A minibinder against an actinomycete tetracycline repressor-like protein

The starting design was a helical minibinder of 75 residues, set against the Tetracyclin repressor-like C-terminal group 31 domain-containing protein from Actinomycetes. All structures and binding outcomes described here were computed, not measured.

Target sequence: MSCAAEFELFLLAARDPALRRSTDRWLDALADFARQYTDDPDRVRAVVAAIDGLLLQALLTSRPPTATEFEAVLRTLLPQA

Starting design: MDELAFLYFLLKILIYAIYTDKDDKEKYRKKFESEYKYAKKQVEEDPDSLIARIALSIFDQFYDGDIDEFIEALA

This is the structural model for those sequences.
Amino acid sequence: MSCAAEFELFLLAARDPALRRSTDRWLDALADFARQYTDDPDRVRAVVAAIDGLLLQALLTSRPPTATEFEAVLRTLLPQA
Amino acid sequence: MDELAFLYFLLKILIYAIYTDKDDKEKYRKKFESEYKYAKKQVEEDPDSLIARIALSIFDQFYDGDIDEFIEALA
């Protein structure tokens, strides 16, 4: 199954209420991670968005972020990390 | 580093859980157990690994010590 076919399935799933329950749990897990390093709710939201955005780039682009680049972005947002 | 591929795998399974029949979900059960064990080990051996901590947080949110519950939580 190609990355393009998985992206098409992802877009269809985004309109499904059952997927929203699972994505709410996913977003809560990312926020729980961020709260280990900051109690600023704006910074928590920024970290969650960065994680999702970087993972989306890994799905959609020919040059996805490396694990090193991914963690460097997070350490920029989470100086205690 | 294989840790980013691990997060990508979890995102894929989240998408597939809605549209994959039950037999396909069962094919992933042993892999989920090994990945959860791997995430715990990575955090213990490298507490600075943010990817391992993210993965562990995802497993903790979806899983309460029973992989069948984790698979059902993905749906």

The binder sat on the target mainly through helices 1 and 3. Its L4, L7, L50, I51 and I54 covered a largely hydrophobic surface that included target F33, L55, A67 and F70. Its L10, L11, L14, I58 and F62 gathered around target W26, while the far end of helix 1 reached target L9, A18 and L19.

Each mutant was made from the best design so far, called the reference, and its replacements were carried forward only if it became the new reference. Replaced residues always belong to the binder.

1. R53→E/F62→W/L74→P changed an arginine that lay on target F33 and hydrogen-bonded to Q36 and Y37, a phenylalanine against target S22, R25 and W26, and a leucine that grazed target S22. Versus the reference, this mutant was predicted to be a far weaker binder. It could not be placed reliably on the target, so the effects of the charge reversal, the larger ring and the proline remained unresolved.

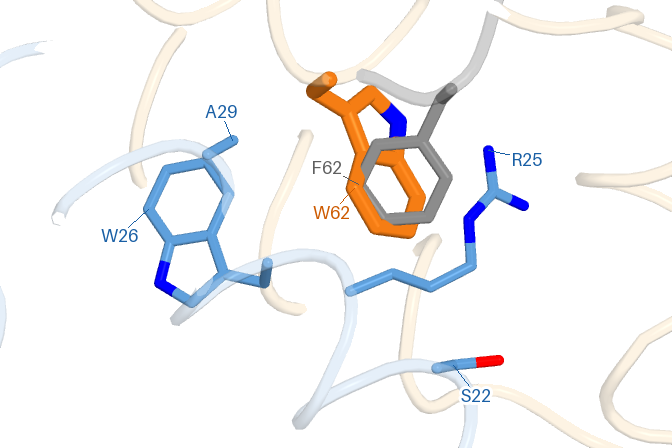
F62→W is shown with the old side chain in gray, the new one in orange, and target S22, R25, W26 and A29 in blue. These views use one predicted model apiece and draw its polar contacts as dashes; some don't hold up in repeat predictions, and the text doesn't count them.

2. In D48→E/Q61→L/F62→Y, the aspartate had made a backbone hydrogen bond with target R75, the glutamine had touched target R25 and A29, and the phenylalanine had met target S22, R25 and W26. The mutant was expected to bind much less avidly than the reference. No dependable binding arrangement emerged to explain why.

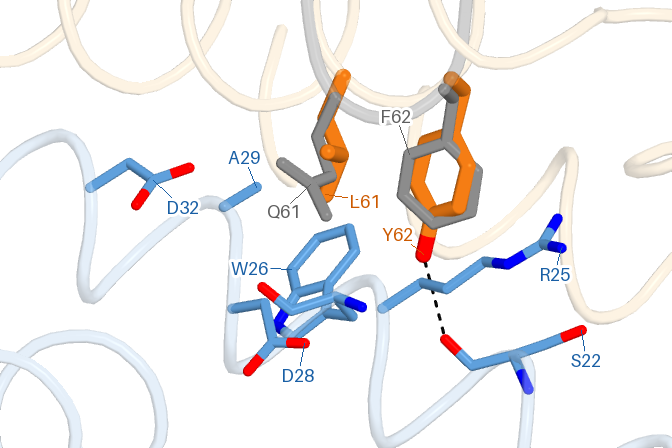
Q61→L/F62→Y is shown beside target S22, R25, W26 and A29.

3. Y16→G/I18→E/Q61→K/F62→Y replaced a tyrosine on target L9, an isoleucine on target A18 and L19, and the same pair beside target R25. Together these replacements left predicted binding about as it was, and none was kept. Binder K61 formed a salt bridge with target D32, and binder E69 another with target R25, but G16 made no lasting contact and Y62 lost target W26. The new charge pairs may have offset the lost packing.

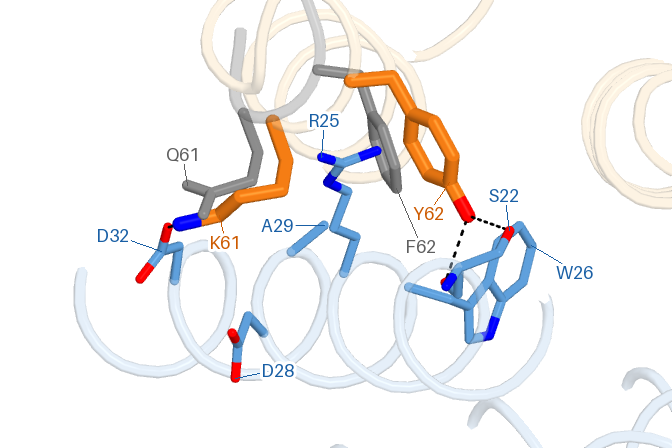
Q61→K/F62→Y is shown beside target S22, R25, W26, D28 and D32.

4. K12→R/L14→E/S49→P altered a lysine salt-bridged to target E6, a leucine nestled among target L19, S22, T23 and W26, and a serine at the edge of target E71. Against the reference, this was modelled as the weaker binder. R12 preserved the bridge, but E14 only brushed target S22, and binder L50 and I51 lost their backbone hydrogen bonds to target E71. A carboxylate probably suited the leucine's niche poorly, and proline may have reshaped the loop before helix 3.

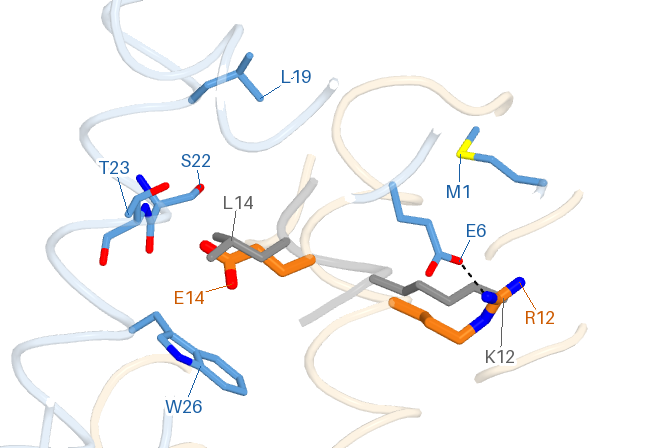
K12→R/L14→E is shown with target E6, L19, S22, T23 and W26.

5. Before L7→Q/L11→M/I51→L/R53→M, the first leucine had touched target L55 and F70, the second target W26, the isoleucine target A67, F70 and E71, and the arginine target F33, Q36 and Y37. The mutant was expected to bind less avidly than the reference. Binder M11 and L51 kept the old contacts, whereas Q7 held none steadily and M53 retained only target F33. Binder I54 also came off target F70. Thinner hydrophobic cover and the missing arginine hydrogen bonds were both plausible causes.

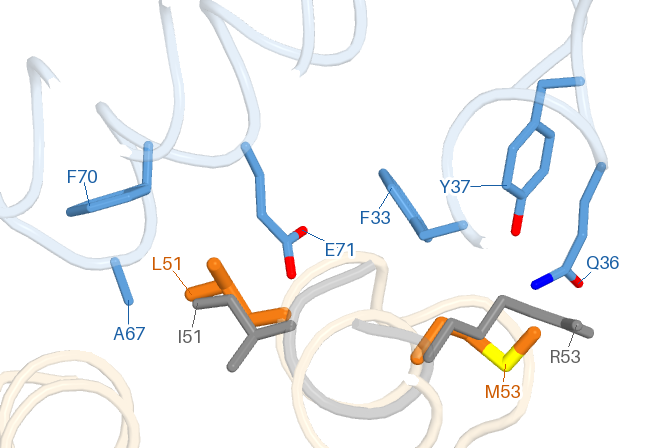
I51→L/R53→M is shown with target F33, Q36, Y37, A67, F70 and E71.

6. I18→H/I51→K/S57→I changed isoleucines on target A18 and L19 and on target A67, F70 and E71, plus a serine hydrogen-bonded to the backbone of target A29. These replacements greatly weakened predicted binding. The binder's position was uncertain, but a lysine charge against the ring of target F70 was a likely liability.

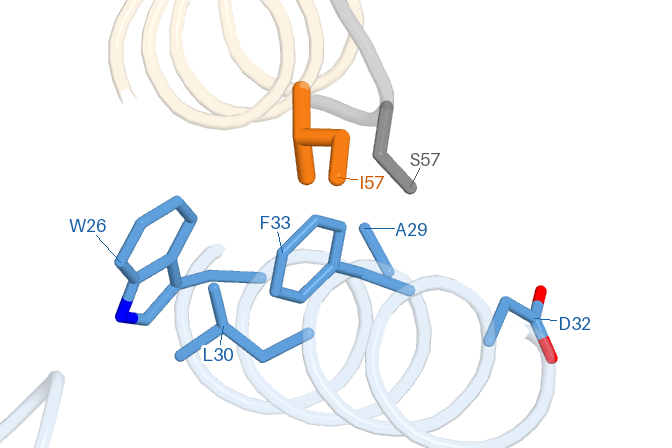
S57→I is shown among target W26, A29, L30, D32 and F33.

7. L4→F/L50→K/F62→V replaced a leucine on target A67 and F70, a leucine enclosed by target F33, Y37, E71, L74, R75 and A81, and the ring beside target W26. Versus the reference, the mutant was computed to be much the weaker binder. It had no trustworthy placement. Burying lysine in a largely nonpolar pocket would be costly, although the other two replacements could have contributed.

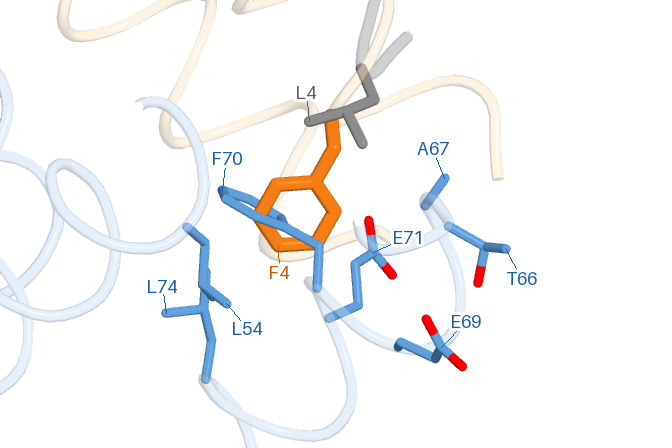
L4→F is shown near target A67, F70 and E71, with the mutant laid onto the reference's pose.

8. L7→R/Y16→A/F62→V/A73→D involved a leucine on target L55 and F70, a tyrosine on target L9, the phenylalanine on target S22, R25 and W26, and an alanine with a backbone hydrogen bond to target S22. This binder was expected to hold the target far less avidly than the reference. Its contacts could not be assigned with confidence. It had put a charge at a hydrophobic position and given up two aromatic rings, any of which may have hurt.

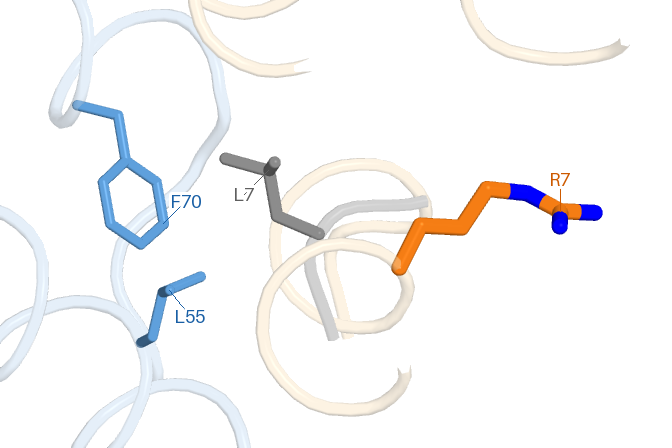
L7→R is shown beside target L55 and F70.

9. L11→K/S57→A/I58→A/Q61→K replaced a leucine on target W26, the serine bonded to target A29, an isoleucine on target W26, A29 and L30, and the glutamine on target R25 and A29. The set greatly strengthened predicted binding, and this mutant became the reference. K11 still lay against target W26 and added a salt bridge to target D52, while K61 bridged to target D32. Lysine suits such sites because its hydrocarbon stem can pack while its charged tip reaches an acid. A57 touched target F33 and A58 target W26, and their small size may have let helix 3 settle more comfortably. Binder L4 gained target L55 and P65, though binder I15 and Y19 left target L9. No single replacement could take the credit, and Q61→K had already appeared in mutant 3 without a net gain.

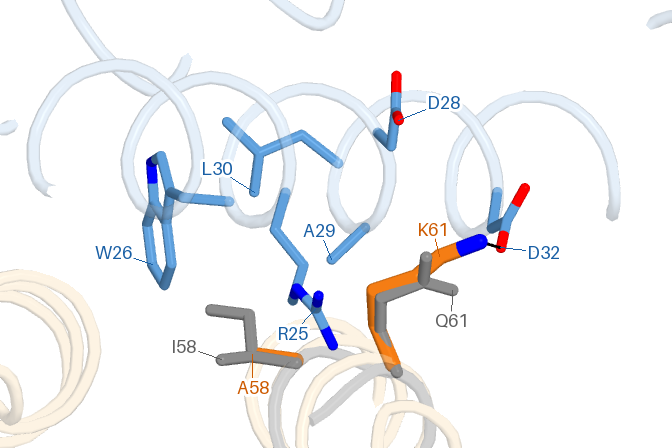
I58→A/Q61→K is shown with target R25, W26, D28, A29, L30 and D32.

10. K11→T/Y16→L/I51→Y/K61→F changed the lysines paired with target D52 and D32, a tyrosine now on target F10 and L19, and the isoleucine on target A67, F70 and E71. Compared with the new reference, it was predicted to be a far weaker binder. No reliable complex was obtained, but neither threonine nor phenylalanine can form a salt bridge, and tyrosine may have crowded the isoleucine's site.

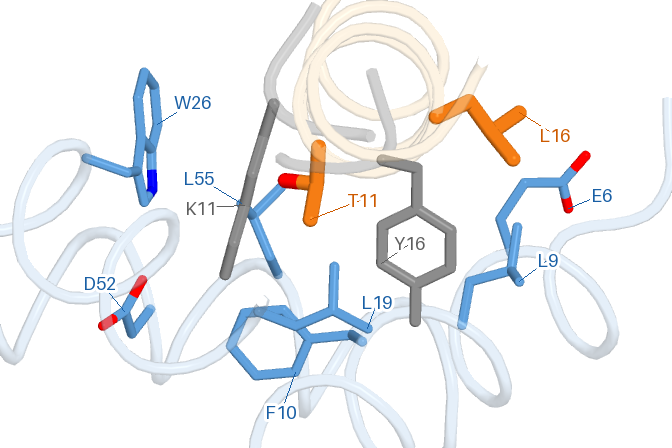
K11→T/Y16→L is shown with target F10, L19, W26 and D52.

11. L10→A/I15→V/D48→N altered a leucine that no longer had a stable target contact, an isoleucine on target L19, S22, T23 and W26, and the aspartate with a backbone hydrogen bond to target R75. The mutant was expected to bind more avidly than the reference and took its place. V15 kept target T23 and W26 and a backbone hydrogen bond to target S22, N48 kept the bond to target R75, and A10 skimmed target W26. Binder Y16 and Y19 regained target L9, and Y19 also reached target L12. Trimming helix 1 may have let its tyrosines lie closer, though the three effects were not separated.

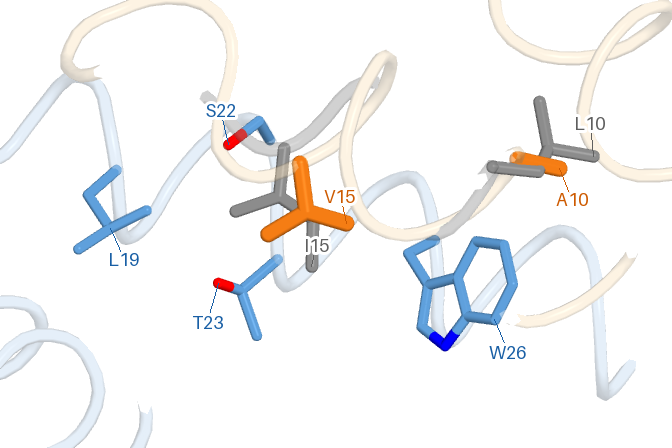
L10→A/I15→V is shown with target L19, S22, T23 and W26.

12. Y8→E/K11→H/F62→Y replaced a tyrosine on target L59, the lysine on target W26 and D52, and the phenylalanine on target S22, R25 and W26. These replacements sharply weakened modelled binding. Neither E8 nor H11 stayed in touch with the target, Y62 kept only target R25, and binder V15 lost target T23 and W26. Uncovering that tryptophan and breaking the salt bridge probably both mattered.

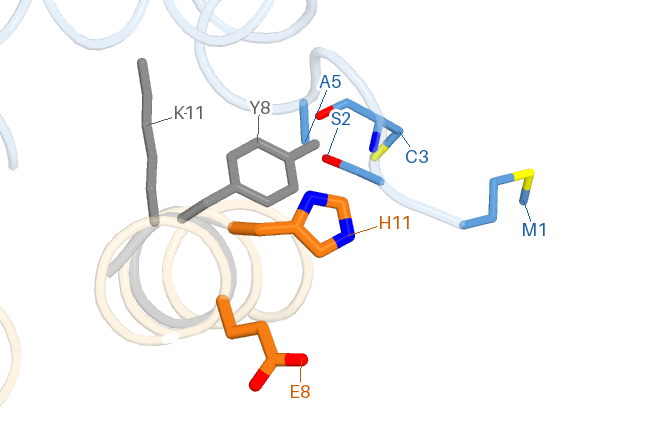
Y8→E/K11→H is shown near target M1, S2, C3 and A5, with the reference binder laid onto the mutant's pose.

13. K11→N/I18→S/F70→Y changed the same bridging lysine, an isoleucine on target A18, and a helix 4 phenylalanine that only just reached target S22 and R25. Versus the reference, this was predicted to be a much weaker binder. N11 still touched target W26 but, being short and neutral, made no bridge to target D52. S18 merely grazed target L19, and although binder Y70 settled on target S22, binder V15 lost its hydrogen bond there. The missing charge pair and a looser helix 1 were the likely reasons.

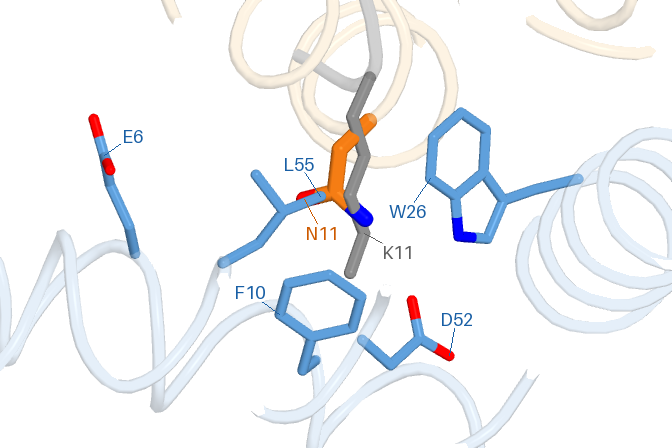
K11→N is shown with target E6, F10, W26, D52 and L55.

14. V15→I/Y19→V/L50→M/I54→L affected a valine on target S22, T23 and W26, a tyrosine that lay on target L9, L12 and L19 and hydrogen-bonded to D16, the leucine between target F33 and L74, and an isoleucine on target F33, I51 and F70. The mutant was expected to bind far less avidly than the reference. M50 and L54 kept their packing, but V19 had no consistent partner, I15 shifted to target F10, and binder I51 lost its backbone hydrogen bond to target E71. Removing the tyrosine may have unseated the end of helix 1.

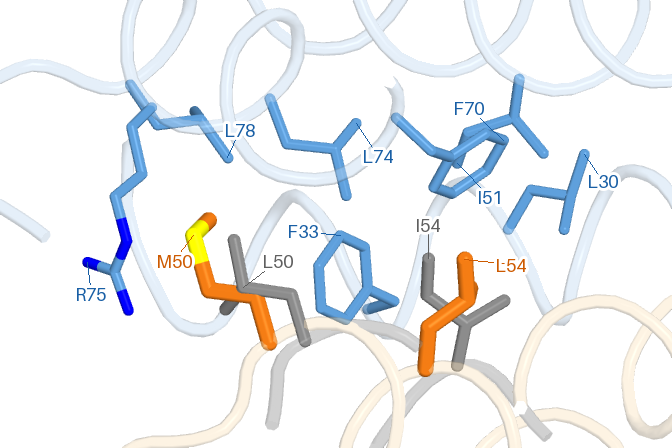
L50→M/I54→L is shown with target F33, I51, F70, L74, R75 and L78.

15. In L4→A/K12→W/F62→L, the leucine had covered target L55, P65 and F70, the lysine had scarcely reached target M1, and the phenylalanine had met target S22, R25 and W26. The replacements greatly weakened computed binding. A4 retained only target F70 and L62 only target R25, while binder I54 lost target F70. New packing of binder W12 and Y8 on target M1 apparently could not repay the loss of hydrophobic bulk at two sites.

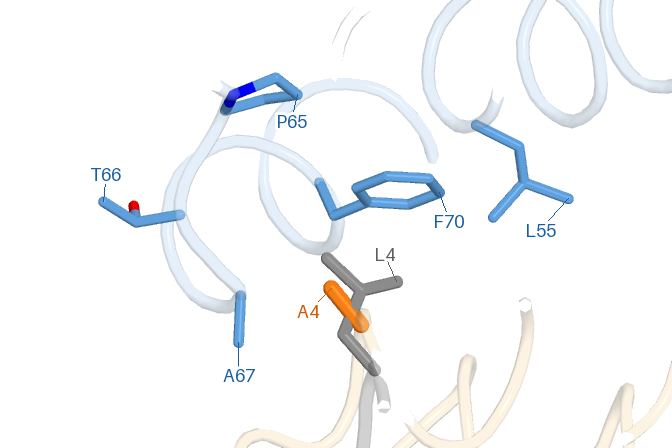
L4→A is shown with target L55, P65, T66, A67 and F70.

16. Y8→M/R53→I/F62→Q replaced the tyrosine on target L59, the arginine on target F33, and the ring on target S22, R25 and W26. Beside the reference, this mutant was modelled as a far weaker binder. M8 and I53 kept the old partners. Q62 touched target R25 and hydrogen-bonded to the backbone of target S22, but both it and binder V15 lost target W26, and binder Y19 lost its bond to target D16. Poorer packing around the tryptophan seemed to outweigh a restored salt bridge from binder K12 to target E6.

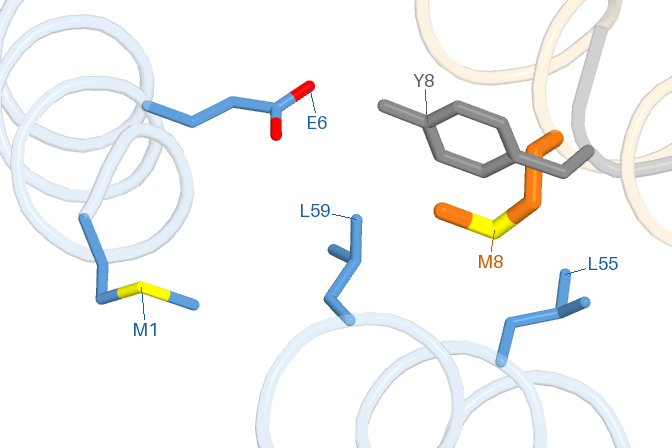
Y8→M is shown with target M1, E6, L55 and L59.

17. Y8→E/K11→Y/L14→I/L50→V changed the tyrosine on target L59, the lysine bridged to target D52, a leucine lightly touching target S22 and W26, and the leucine enclosed by target F33, E71, L74, R75 and A81. This binder was expected to bind much less avidly than the reference. Its placement was too uncertain to interpret, though tyrosine could not replace the lysine's charge and valine may have underfilled the pocket.

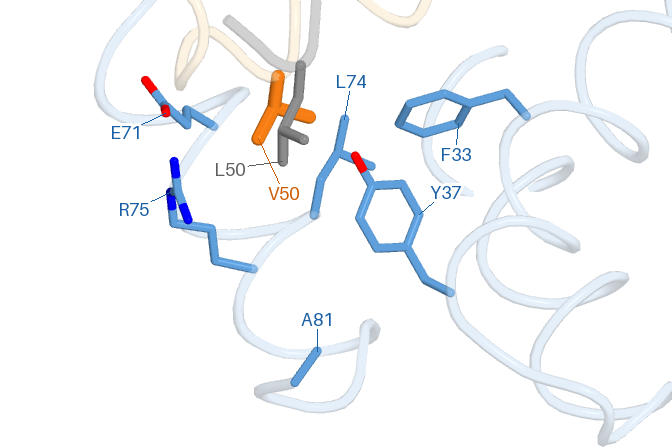
L50→V is shown among target F33, Y37, E71, L74, R75 and A81.

18. L7→H/Y8→F/L50→W replaced the leucine on target L55 and F70, the tyrosine on target L59, and the same enclosed leucine. The combination severely weakened predicted binding. No convincing arrangement was found, so it remained conjecture that histidine was too polar for its site or tryptophan too large for the pocket.

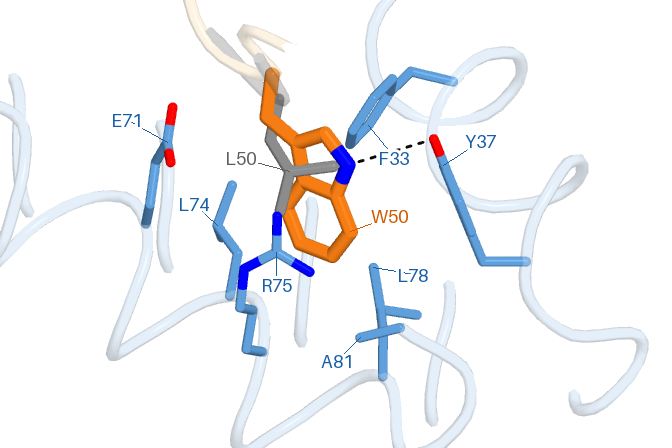
L50→W is shown among target F33, Y37, L74, R75 and L78.

The best design overall was mutant 11, which carried L10→A/L11→K/I15→V/D48→N/S57→A/I58→A/Q61→K relative to the start. It was predicted to bind far better than the starting design, and its interface was modelled with confidence.

Final design: MDELAFLYFAKKILVYAIYTDKDDKEKYRKKFESEYKYAKKQVEEDPNSLIARIALAAFDKFYDGDIDEFIEALA

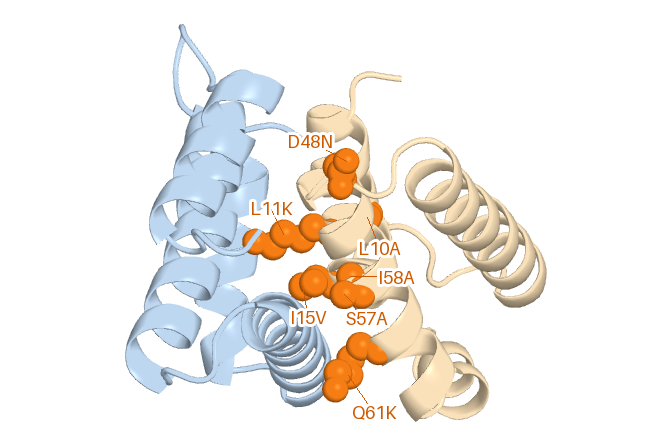
The whole final complex is shown with the target in pale blue, the binder in pale orange, and the side chains that differ from the start as orange spheres.

For this target, the predictions favored hydrophobic packing combined with well-placed positive charges. Medium-sized aliphatic side chains at binder positions 4, 7, 50, 51 and 54 covered the surface around target F33, L55, F70 and L74. Lysines at 11 and 61 packed against the target while pairing with its D52 and D32. Around target W26, the preferred combination was binder K11, V15, A58 and F62, with alanines also at 10 and 57. Binder Y16 and Y19 held the end of helix 1 against target L9 and L19, and binder Y8 covered target L59.

The predictions disfavored mutants that put polar or charged residues at binder positions 7, 50 or 51, put large rings at 50 or 51, gave up K11, shortened L4 or Y19, or removed the aromatic ring at 62. Because every mutant combined several replacements, these preferences were inferences from the contacts and from recurring patterns, and none was tested alone.